Target, a beta-lactamase hydrolase domain-containing protein from an unclassified Rhizobium (possibly one domain of it): MHQIDTNYFVSGQISAEQLAALKDAGFSAVCCMRPDGEGFGQTPFAEIEAAAKALGMKAYYLPVAGGSVPMQHASTLKALLRAEKGKILGYCASGNRSSMLYQLARQAAA

Starting nanobody, numbered sequentially along the chain: QVQLVESGGGLVQVGGSLRLSCVVSGSTFEGIDIGWYRQAPGKRREMVADIMGEDFPLYAGSVKGRFTISRDNAKKTSYLQMNNVKPEDTGVYYCRLTDDNTYWGQGTQVTVSS

Predicted complex (target, then binder):
């Protein structure tokens, strides 16, 4: 897990079972940037979303596949970064796509 | 092929200690998330401890201060040190490795007796 900015962190794939501990560490939102079905044994976003709801955390599905990063996802992340009071975890397989989306979000028009 | 082999489970008395090991083969290990999960009969599997990358440990609230997760990259091994065990720590303990794929071990039984 790497801190990218004051409130934005990136990681590889997470599980639903980790969310309670993430909340205790000050995270209020998770952003899935990994398309469902990408890896063997990958936790589906629906399980992350359900576990987040049960804990009062927010979960967002902003998948990044292939070589292009959707600008709409960058705009959504930018709005989230401005609205969330807690820490935000962006995750994919390794965190690299989540870092790229953050850089694009910083450049996105408000 | 990736294999995760847990060992060190068994019977332990309340207040005692036990050390679990998970040896990983067939994969790179350094920088990859490694963790310990447990399941008691009739309950959902729950996270016990996890190392996100090299140096970000997470603990379930129920084990914080009693259990310690560690990793040895040279041996491709994760350890779970279980201290001051309680009856609710009884269950099958699974090792989990997560990179592009998620892999589970077969589990090792821990039974806490009074």
């Amino acid at each position: 897990m790497h801190q990218i900015d004051t409130n934005y962190f990136v990681s590889g794939q997470i599980s639903a079972e980790q969310l309670a501990a993430l909340k205790d560490a000050g995270f209020s939102a998770v952003c899935c940037m990994r398309p469902d079905g990408e890896g063997f044994g990958q936790t589906p976003f629906a399980e992350i979303e359900a576990a987040a709801k049960a804990l009062g955390m927010k979960a967002y599905y902003l998948p990044v596949a292939g070589g292009s990063v959707p600008m709409q996802h960058a705009s959504t992340l930018k709005a989230l970064l401005r609205a969330e009071k807690g820490k935000i975890l962006g995750y994919c397989a390794s965190g690299n796509r989540s870092s790229m989306l953050y850089q694009l979000a910083r450049q996105a028009a408000a | 092929q990736v294999q995760l082999v847990e060992s060190g489970g068994g019977l332990v008395q309340v207040g005692g200690s036990l050390r679990l090991s998970c040896v990983v083969s067939g994969s790179t290990f350094e920088g990859i998330d490694i963790g310990w999960y447990r399941q008691a009969p009739g309950k959902r599997r729950e996270m016990v401890a996890d190392i996100m990358g090299e140096d970000f440990p997470l603990y379930a609230g129920s084990v914080k201060g009693r259990f310690t997760i560690s990793r040895d990259n040279a041996k491709k091994t994760s350890y779970l040190q279980m201290n001051n065990v309680k009856p609710e720590d009884t269950g099958v303990y699974y090792c989990r490795l997560t990179d592009d794929n998620t892999y589970w071990g077969q589990g090792t039984q821990v039974t806490v007796s009074s």

Nothing here is measured in the lab: every structure and every effect is a computed prediction.

## Mutant 1: Thr102→Asp

The binder's Thr102, in CDR3, makes a backbone-to-backbone hydrogen bond with target Phe40 and lies against Gly41. With Thr102→Asp, the binder is predicted to hold the target more loosely. Both contacts persist, so they do not explain the drop; a second negative charge near binder Asp100 may be unfavorable. The starting design remains the parent sequence.

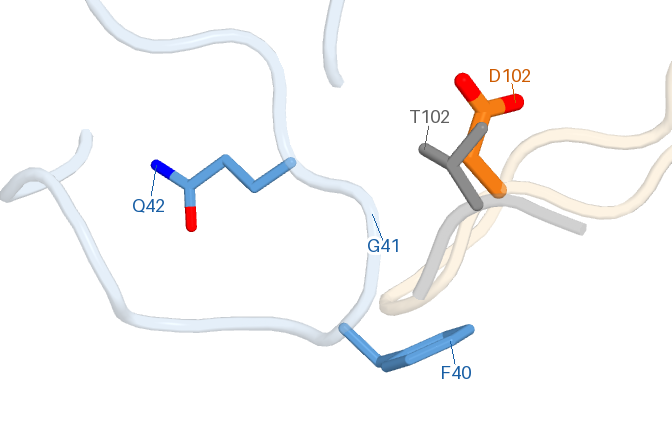
Thr102→Asp beside target Phe40, Gly41 and Gln42, with the old side chain gray, the new one orange and target residues blue. Dashes in these pictures mark polar contacts in a single prediction; the text goes by what most predictions agree on, which may be fewer bonds.

## Mutant 2: Leu58→Ile + Asp100→Glu

Leu58 in CDR2 rests on target helix residues Gln18, Ala21 and Leu22, while the backbone of Asp100 in CDR3 hydrogen-bonds to target Arg34. Swap in both substitutions and predicted binding ends up about level with the parent sequence. Ile58 loses Leu22, but binder Met52 picks it up, and Glu100 keeps the backbone bond. The conserved chemistry may explain the tolerance. Neither substitution is kept.

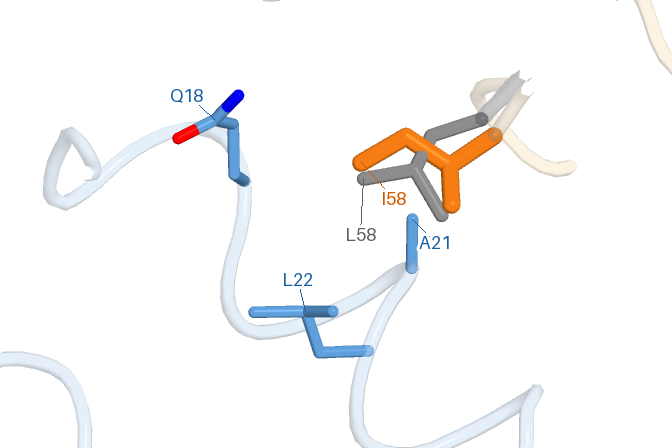
Leu58→Ile with target Gln18, Ala21 and Leu22.

## Mutant 3: Asn101→Gln

Asn101 in CDR3 packs against target Phe40 and hydrogen-bonds to its backbone. Asn101→Gln is expected to lower affinity. Gln101 finds no stable partner, and binder Thr102 loses Phe40 and Gly41, although binder Phe56 gains target Phe9, Ala25 and Phe27. The longer amide probably fits poorly and dislodges this part of CDR3. Asn101 stays.

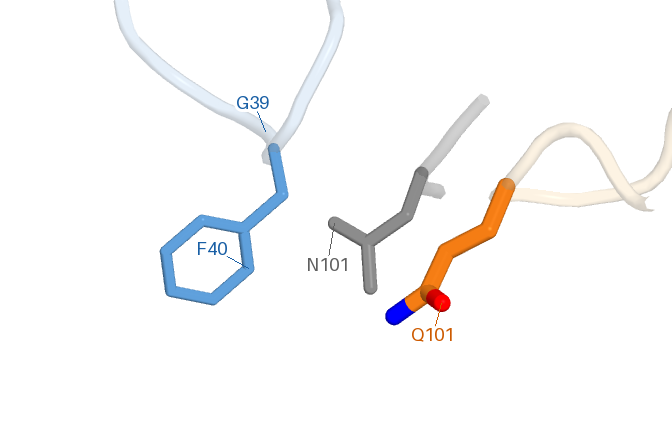
Asn101→Gln near target Gly39 and Phe40.

## Mutant 4: Asp100→Gly + Tyr103→Asp

Asp100 bonds to target Arg34 through its backbone, and Tyr103, also in CDR3, only grazes target Phe40. Owing to this pair, the modelled complex weakens sharply. No reliable binding orientation emerges, and this mutant alone cannot show which substitution is responsible. The pair is dropped.

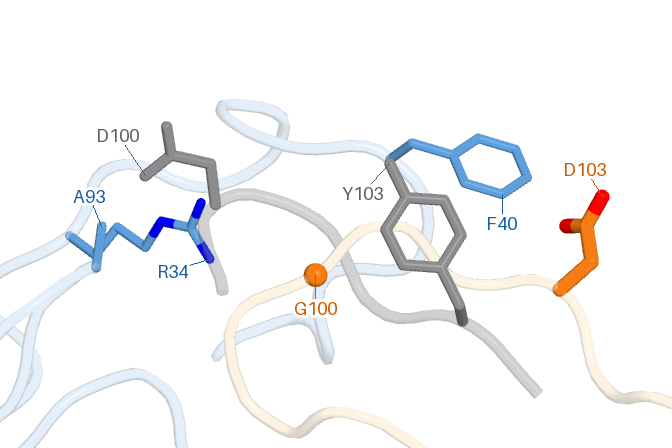
Asp100→Gly + Tyr103→Asp laid onto the parent's pose, with target Arg34, Phe40 and Ala93.

## Mutant 5: Asp100→Gly

Here only Asp100, the backbone partner of target Arg34, changes. If Asp100→Gly is made, binding is predicted to be better. The Arg34 bond survives, needing no side chain. Binder Tyr103 now packs against target Phe40, while binder Arg96 loses its hydrogen bond to target Ser15. Glycine may let the loop settle more comfortably. This also implicates Tyr103→Asp in mutant 4, at least alongside Gly100. This mutant becomes the parent sequence.

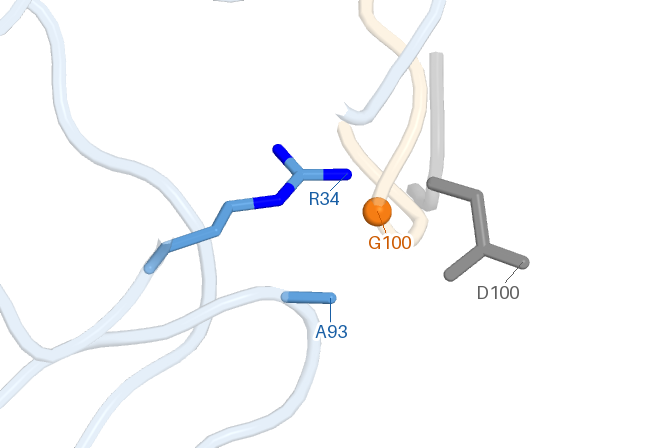
Asp100→Gly with target Arg34 and Ala93.

## Mutant 6: Thr102→Asp

Thr102, now with Gly100 nearby, still contacts target Phe40 and Gly41. As for Thr102→Asp on this binder, it is predicted to bind more tightly. Asp102 keeps both contacts. Binder Arg96 gains a hydrogen bond to the backbone of target Gln13, and framework Tyr37 packs against target Ser15, while binder Thr98 eases off Gln13.

Only position 100 distinguishes this from mutant 1, so the effect depends on context. Perhaps the loop welcomes an aspartate here once the neighboring charge is gone. Asp102 joins the parent sequence.

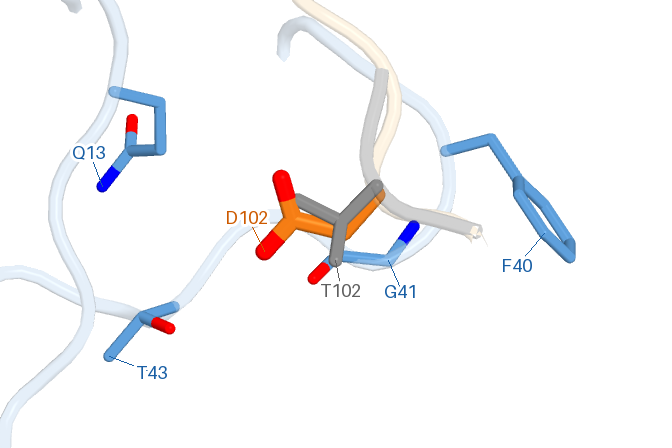
Thr102→Asp with target Gln13, Phe40, Gly41 and Thr43.

## Mutant 7: Leu58→Ser

In the current parent sequence, Leu58 covers target Ala21 and Leu22. Swap in serine and the nanobody ends up a far weaker binder in the prediction. It has no dependable pose. A small polar side chain presumably cannot cover this nonpolar helix surface as leucine does. Leu58 is retained.

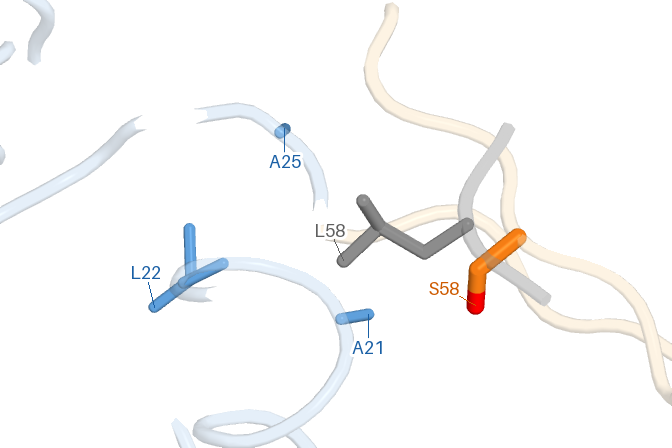
Leu58→Ser facing target Ala21, Leu22 and Ala25.

## Mutant 8: Asp50→Tyr + Met52→Thr

In CDR2, Asp50 hydrogen-bonds to target Gln18, and Met52 packs against target Met1 while the two backbones share a hydrogen bond. Together, these substitutions are expected to lower affinity greatly. The binder can no longer be placed with confidence. Tyrosine might crowd Gln18 and threonine offers less nonpolar surface, but their effects cannot be separated. Both are discarded.

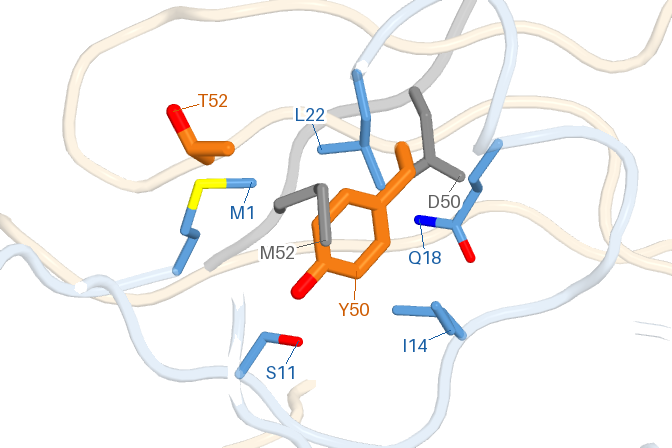
Asp50→Tyr + Met52→Thr with target Met1, Ser11, Ile14, Gln18 and Leu22.

## Mutant 9: Asp102→Gly

Asp102 pairs its backbone with that of target Phe40 and touches Gly41. Owing to Asp102→Gly, the predicted complex weakens severely. Its arrangement becomes uncertain. Glycine could make the same backbone bond, but with Gly100 already present, it may leave the loop too flexible. Asp102 stays.

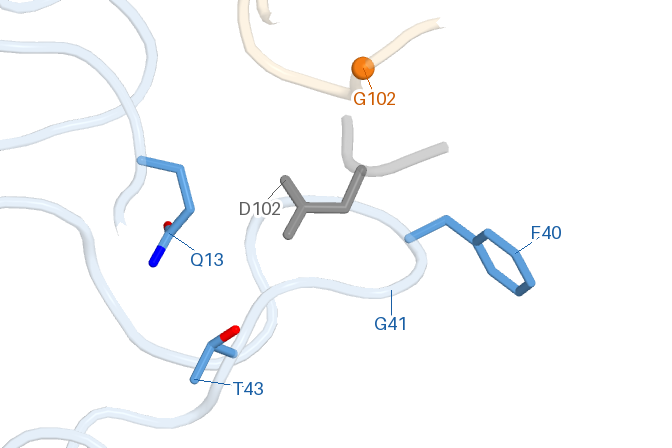
Asp102→Gly with target Gln13, Phe40, Gly41 and Thr43.

## Mutant 10: Asp33→Ser

Asp33 in CDR1 just brushes target Met1 and Gln13. If Asp33→Ser is made, predicted binding is poorer. Ser33 has no lasting target contact, and binder Tyr37 stops packing on target Ser15, though framework Met47 gains target Ala21. The aspartate may help indirectly, by organizing nearby binder residues. The parent sequence is unchanged.

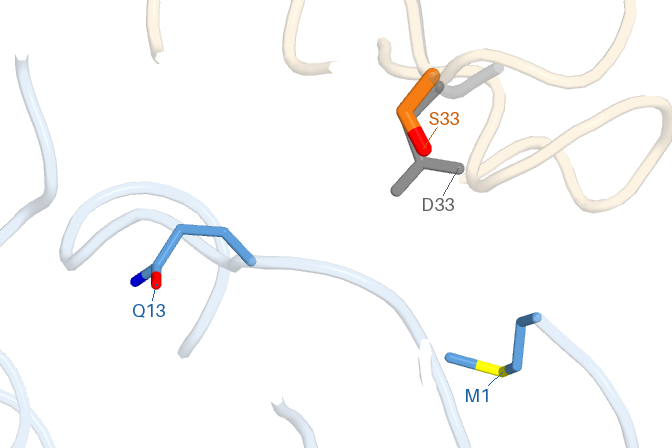
Asp33→Ser near target Met1 and Gln13.

## Mutant 11: Asn101→Ser

Asn101 still leans on target Phe40 and bonds to its backbone. With Asn101→Ser, the binder is predicted to bind much more loosely. Serine keeps both interactions, and only the packing of binder Tyr37 on target Ser15 is lost, which hardly explains so large a drop. Since glutamine also fares worse, asparagine's particular length and shape seem to matter. It is retained.

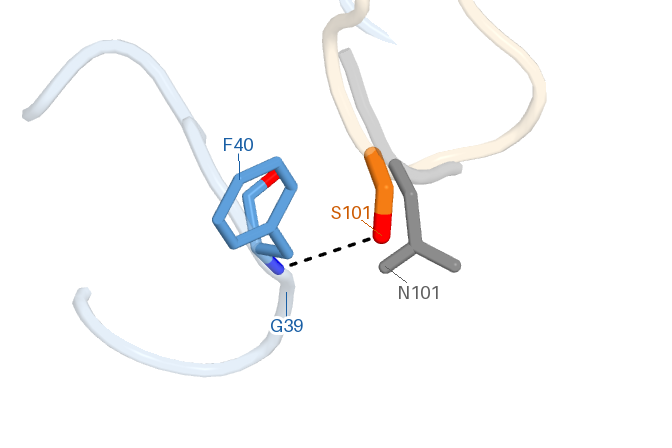
Asn101→Ser near target Gly39 and Phe40.

## Mutant 12: Met52→Val

Met52 meets target Met1 through both packing and a backbone hydrogen bond. Swap in valine and the result is a much weaker predicted binder. Val52 keeps both contacts and binder Met47 gains target Ala21, so the contacts leave the loss unexplained. Methionine's long, flexible chain may fill the space better than a short, branched one, which would also fit threonine in mutant 8. Met52 stays.

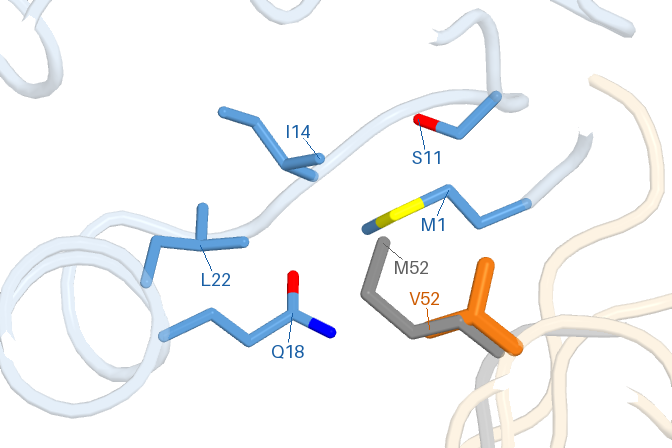
Met52→Val with target Met1, Ser11, Ile14, Gln18 and Leu22.

## Mutant 13: Asp50→Pro

Asp50 provides a hydrogen bond to target Gln18. Asp50→Pro is expected to reduce affinity steeply. No convincing complex forms. Proline cannot replace the carboxylate's bond, and it may also distort the binder's backbone. The substitution is dropped.

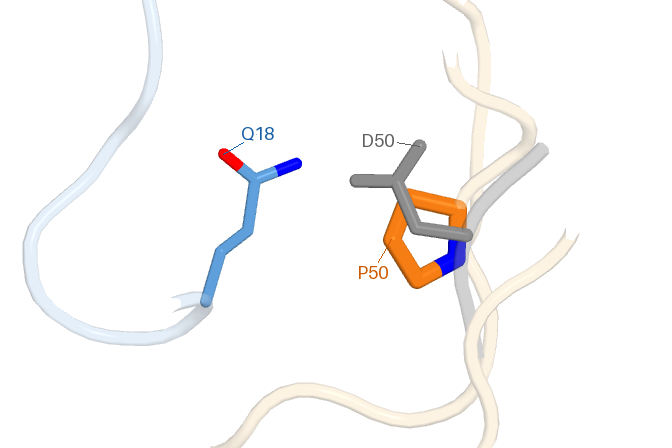
Asp50→Pro beside target Gln18.

## Mutant 14: Thr98→Ser

Thr98 in CDR3 now makes only glancing contact with target Gln13. Owing to Thr98→Ser, the modelled complex strengthens. Ser98 touches Gln13 just as lightly, so the contacts give no reason. Removing a methyl group while keeping the hydroxyl might ease the loop's conformation. Ser98 enters the parent sequence.

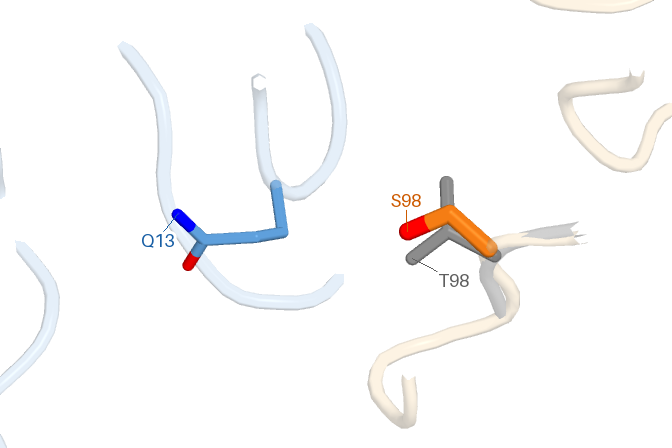
Thr98→Ser beside target Gln13.

## Mutant 15: Pro57→Ile + Tyr59→Val

These CDR2 residues flank Leu58. Pro57 has no consistent target contact, and Tyr59 skims target Ala21. If both substitutions are made, binding is predicted to improve. Ile57 and Val59 touch the target no more than their predecessors. Both favor an extended backbone and might steady Leu58, but neither can be credited alone. The pair is carried forward.

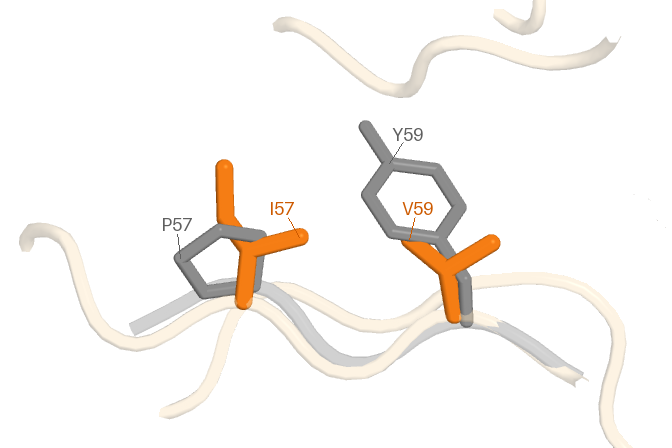
Pro57→Ile + Tyr59→Val, with no target residue close enough to be drawn.

## Mutant 16: Leu58→Pro + Ser98→Gly

Leu58 packs against target Gln18, Ala21 and Leu22, and Ser98 lightly touches target Gln13. With this pair, the binder is predicted to bind far more loosely. No trustworthy pose is found. Losing leucine's packing is a plausible cause, given mutant 7, but a more flexible CDR3 could also contribute. Neither substitution is kept.

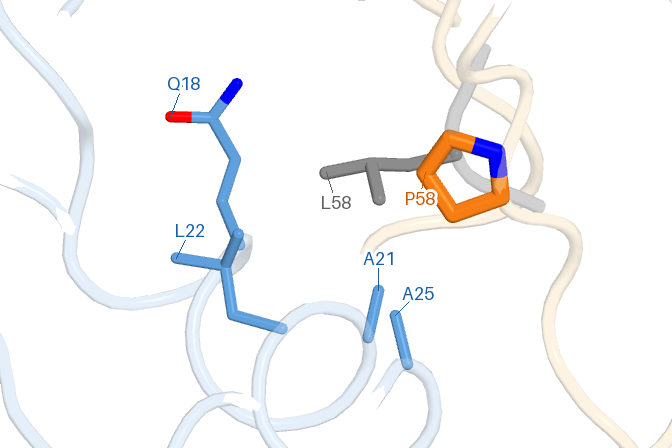
Leu58→Pro with target Gln18, Ala21, Leu22 and Ala25.

## The resulting design

The best design is mutant 15, which carries Pro57→Ile + Tyr59→Val + Thr98→Ser + Asp100→Gly + Thr102→Asp. It has a confidently modelled interface and is predicted to bind far better than the start.

Final sequence: QVQLVESGGGLVQVGGSLRLSCVVSGSTFEGIDIGWYRQAPGKRREMVADIMGEDFILVAGSVKGRFTISRDNAKKTSYLQMNNVKPEDTGVYYCRLSDGNDYWGQGTQVTVSS

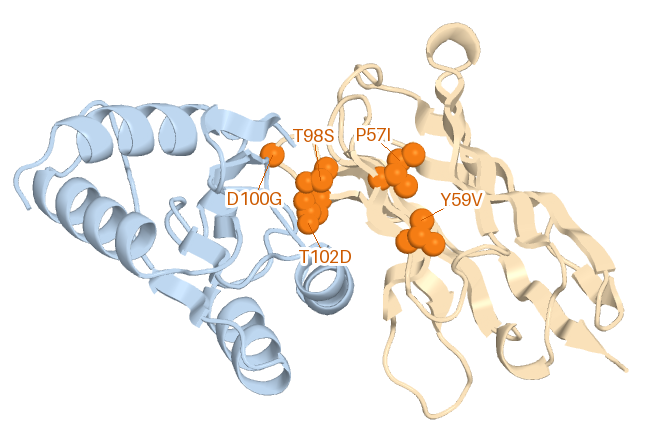
The whole final complex, with the target pale blue, the binder pale orange and the side chains that differ from the start as orange spheres.

## What this target wants

In CDR2, the predictions favor a sizable aliphatic side chain at 58 against target Ala21 and Leu22, Asp50 bonding to target Gln18, and a long, flexible Met52 on target Met1. Ile57 and Val59 help as a pair, apparently indirectly. Framework Tyr37, Arg45 and Met47 meet target Ser15, Glu17 and Gln18, with a salt bridge between Arg45 and Glu17, though none of these binder positions is tested.

In CDR3, the predictions favor a loop that fits the target's backbone: Arg96 bonds to that of Gln13, and Asn101 and Asp102 to that of Phe40. Gly100 reaches target Arg34 through its own backbone, and Asp102 helps with Gly100 but hurts with Asp100. Serine is preferred to threonine at 98, and the ring of Tyr103 against target Phe40 appears worth keeping.

The predictions argue against serine at 33 or 58, proline at 50, valine at 52, glutamine or serine at 101, and glycine at 102. Tyr50, Thr52, Pro58, Gly98 and Asp103 are suspect, but each appears only in a double mutant.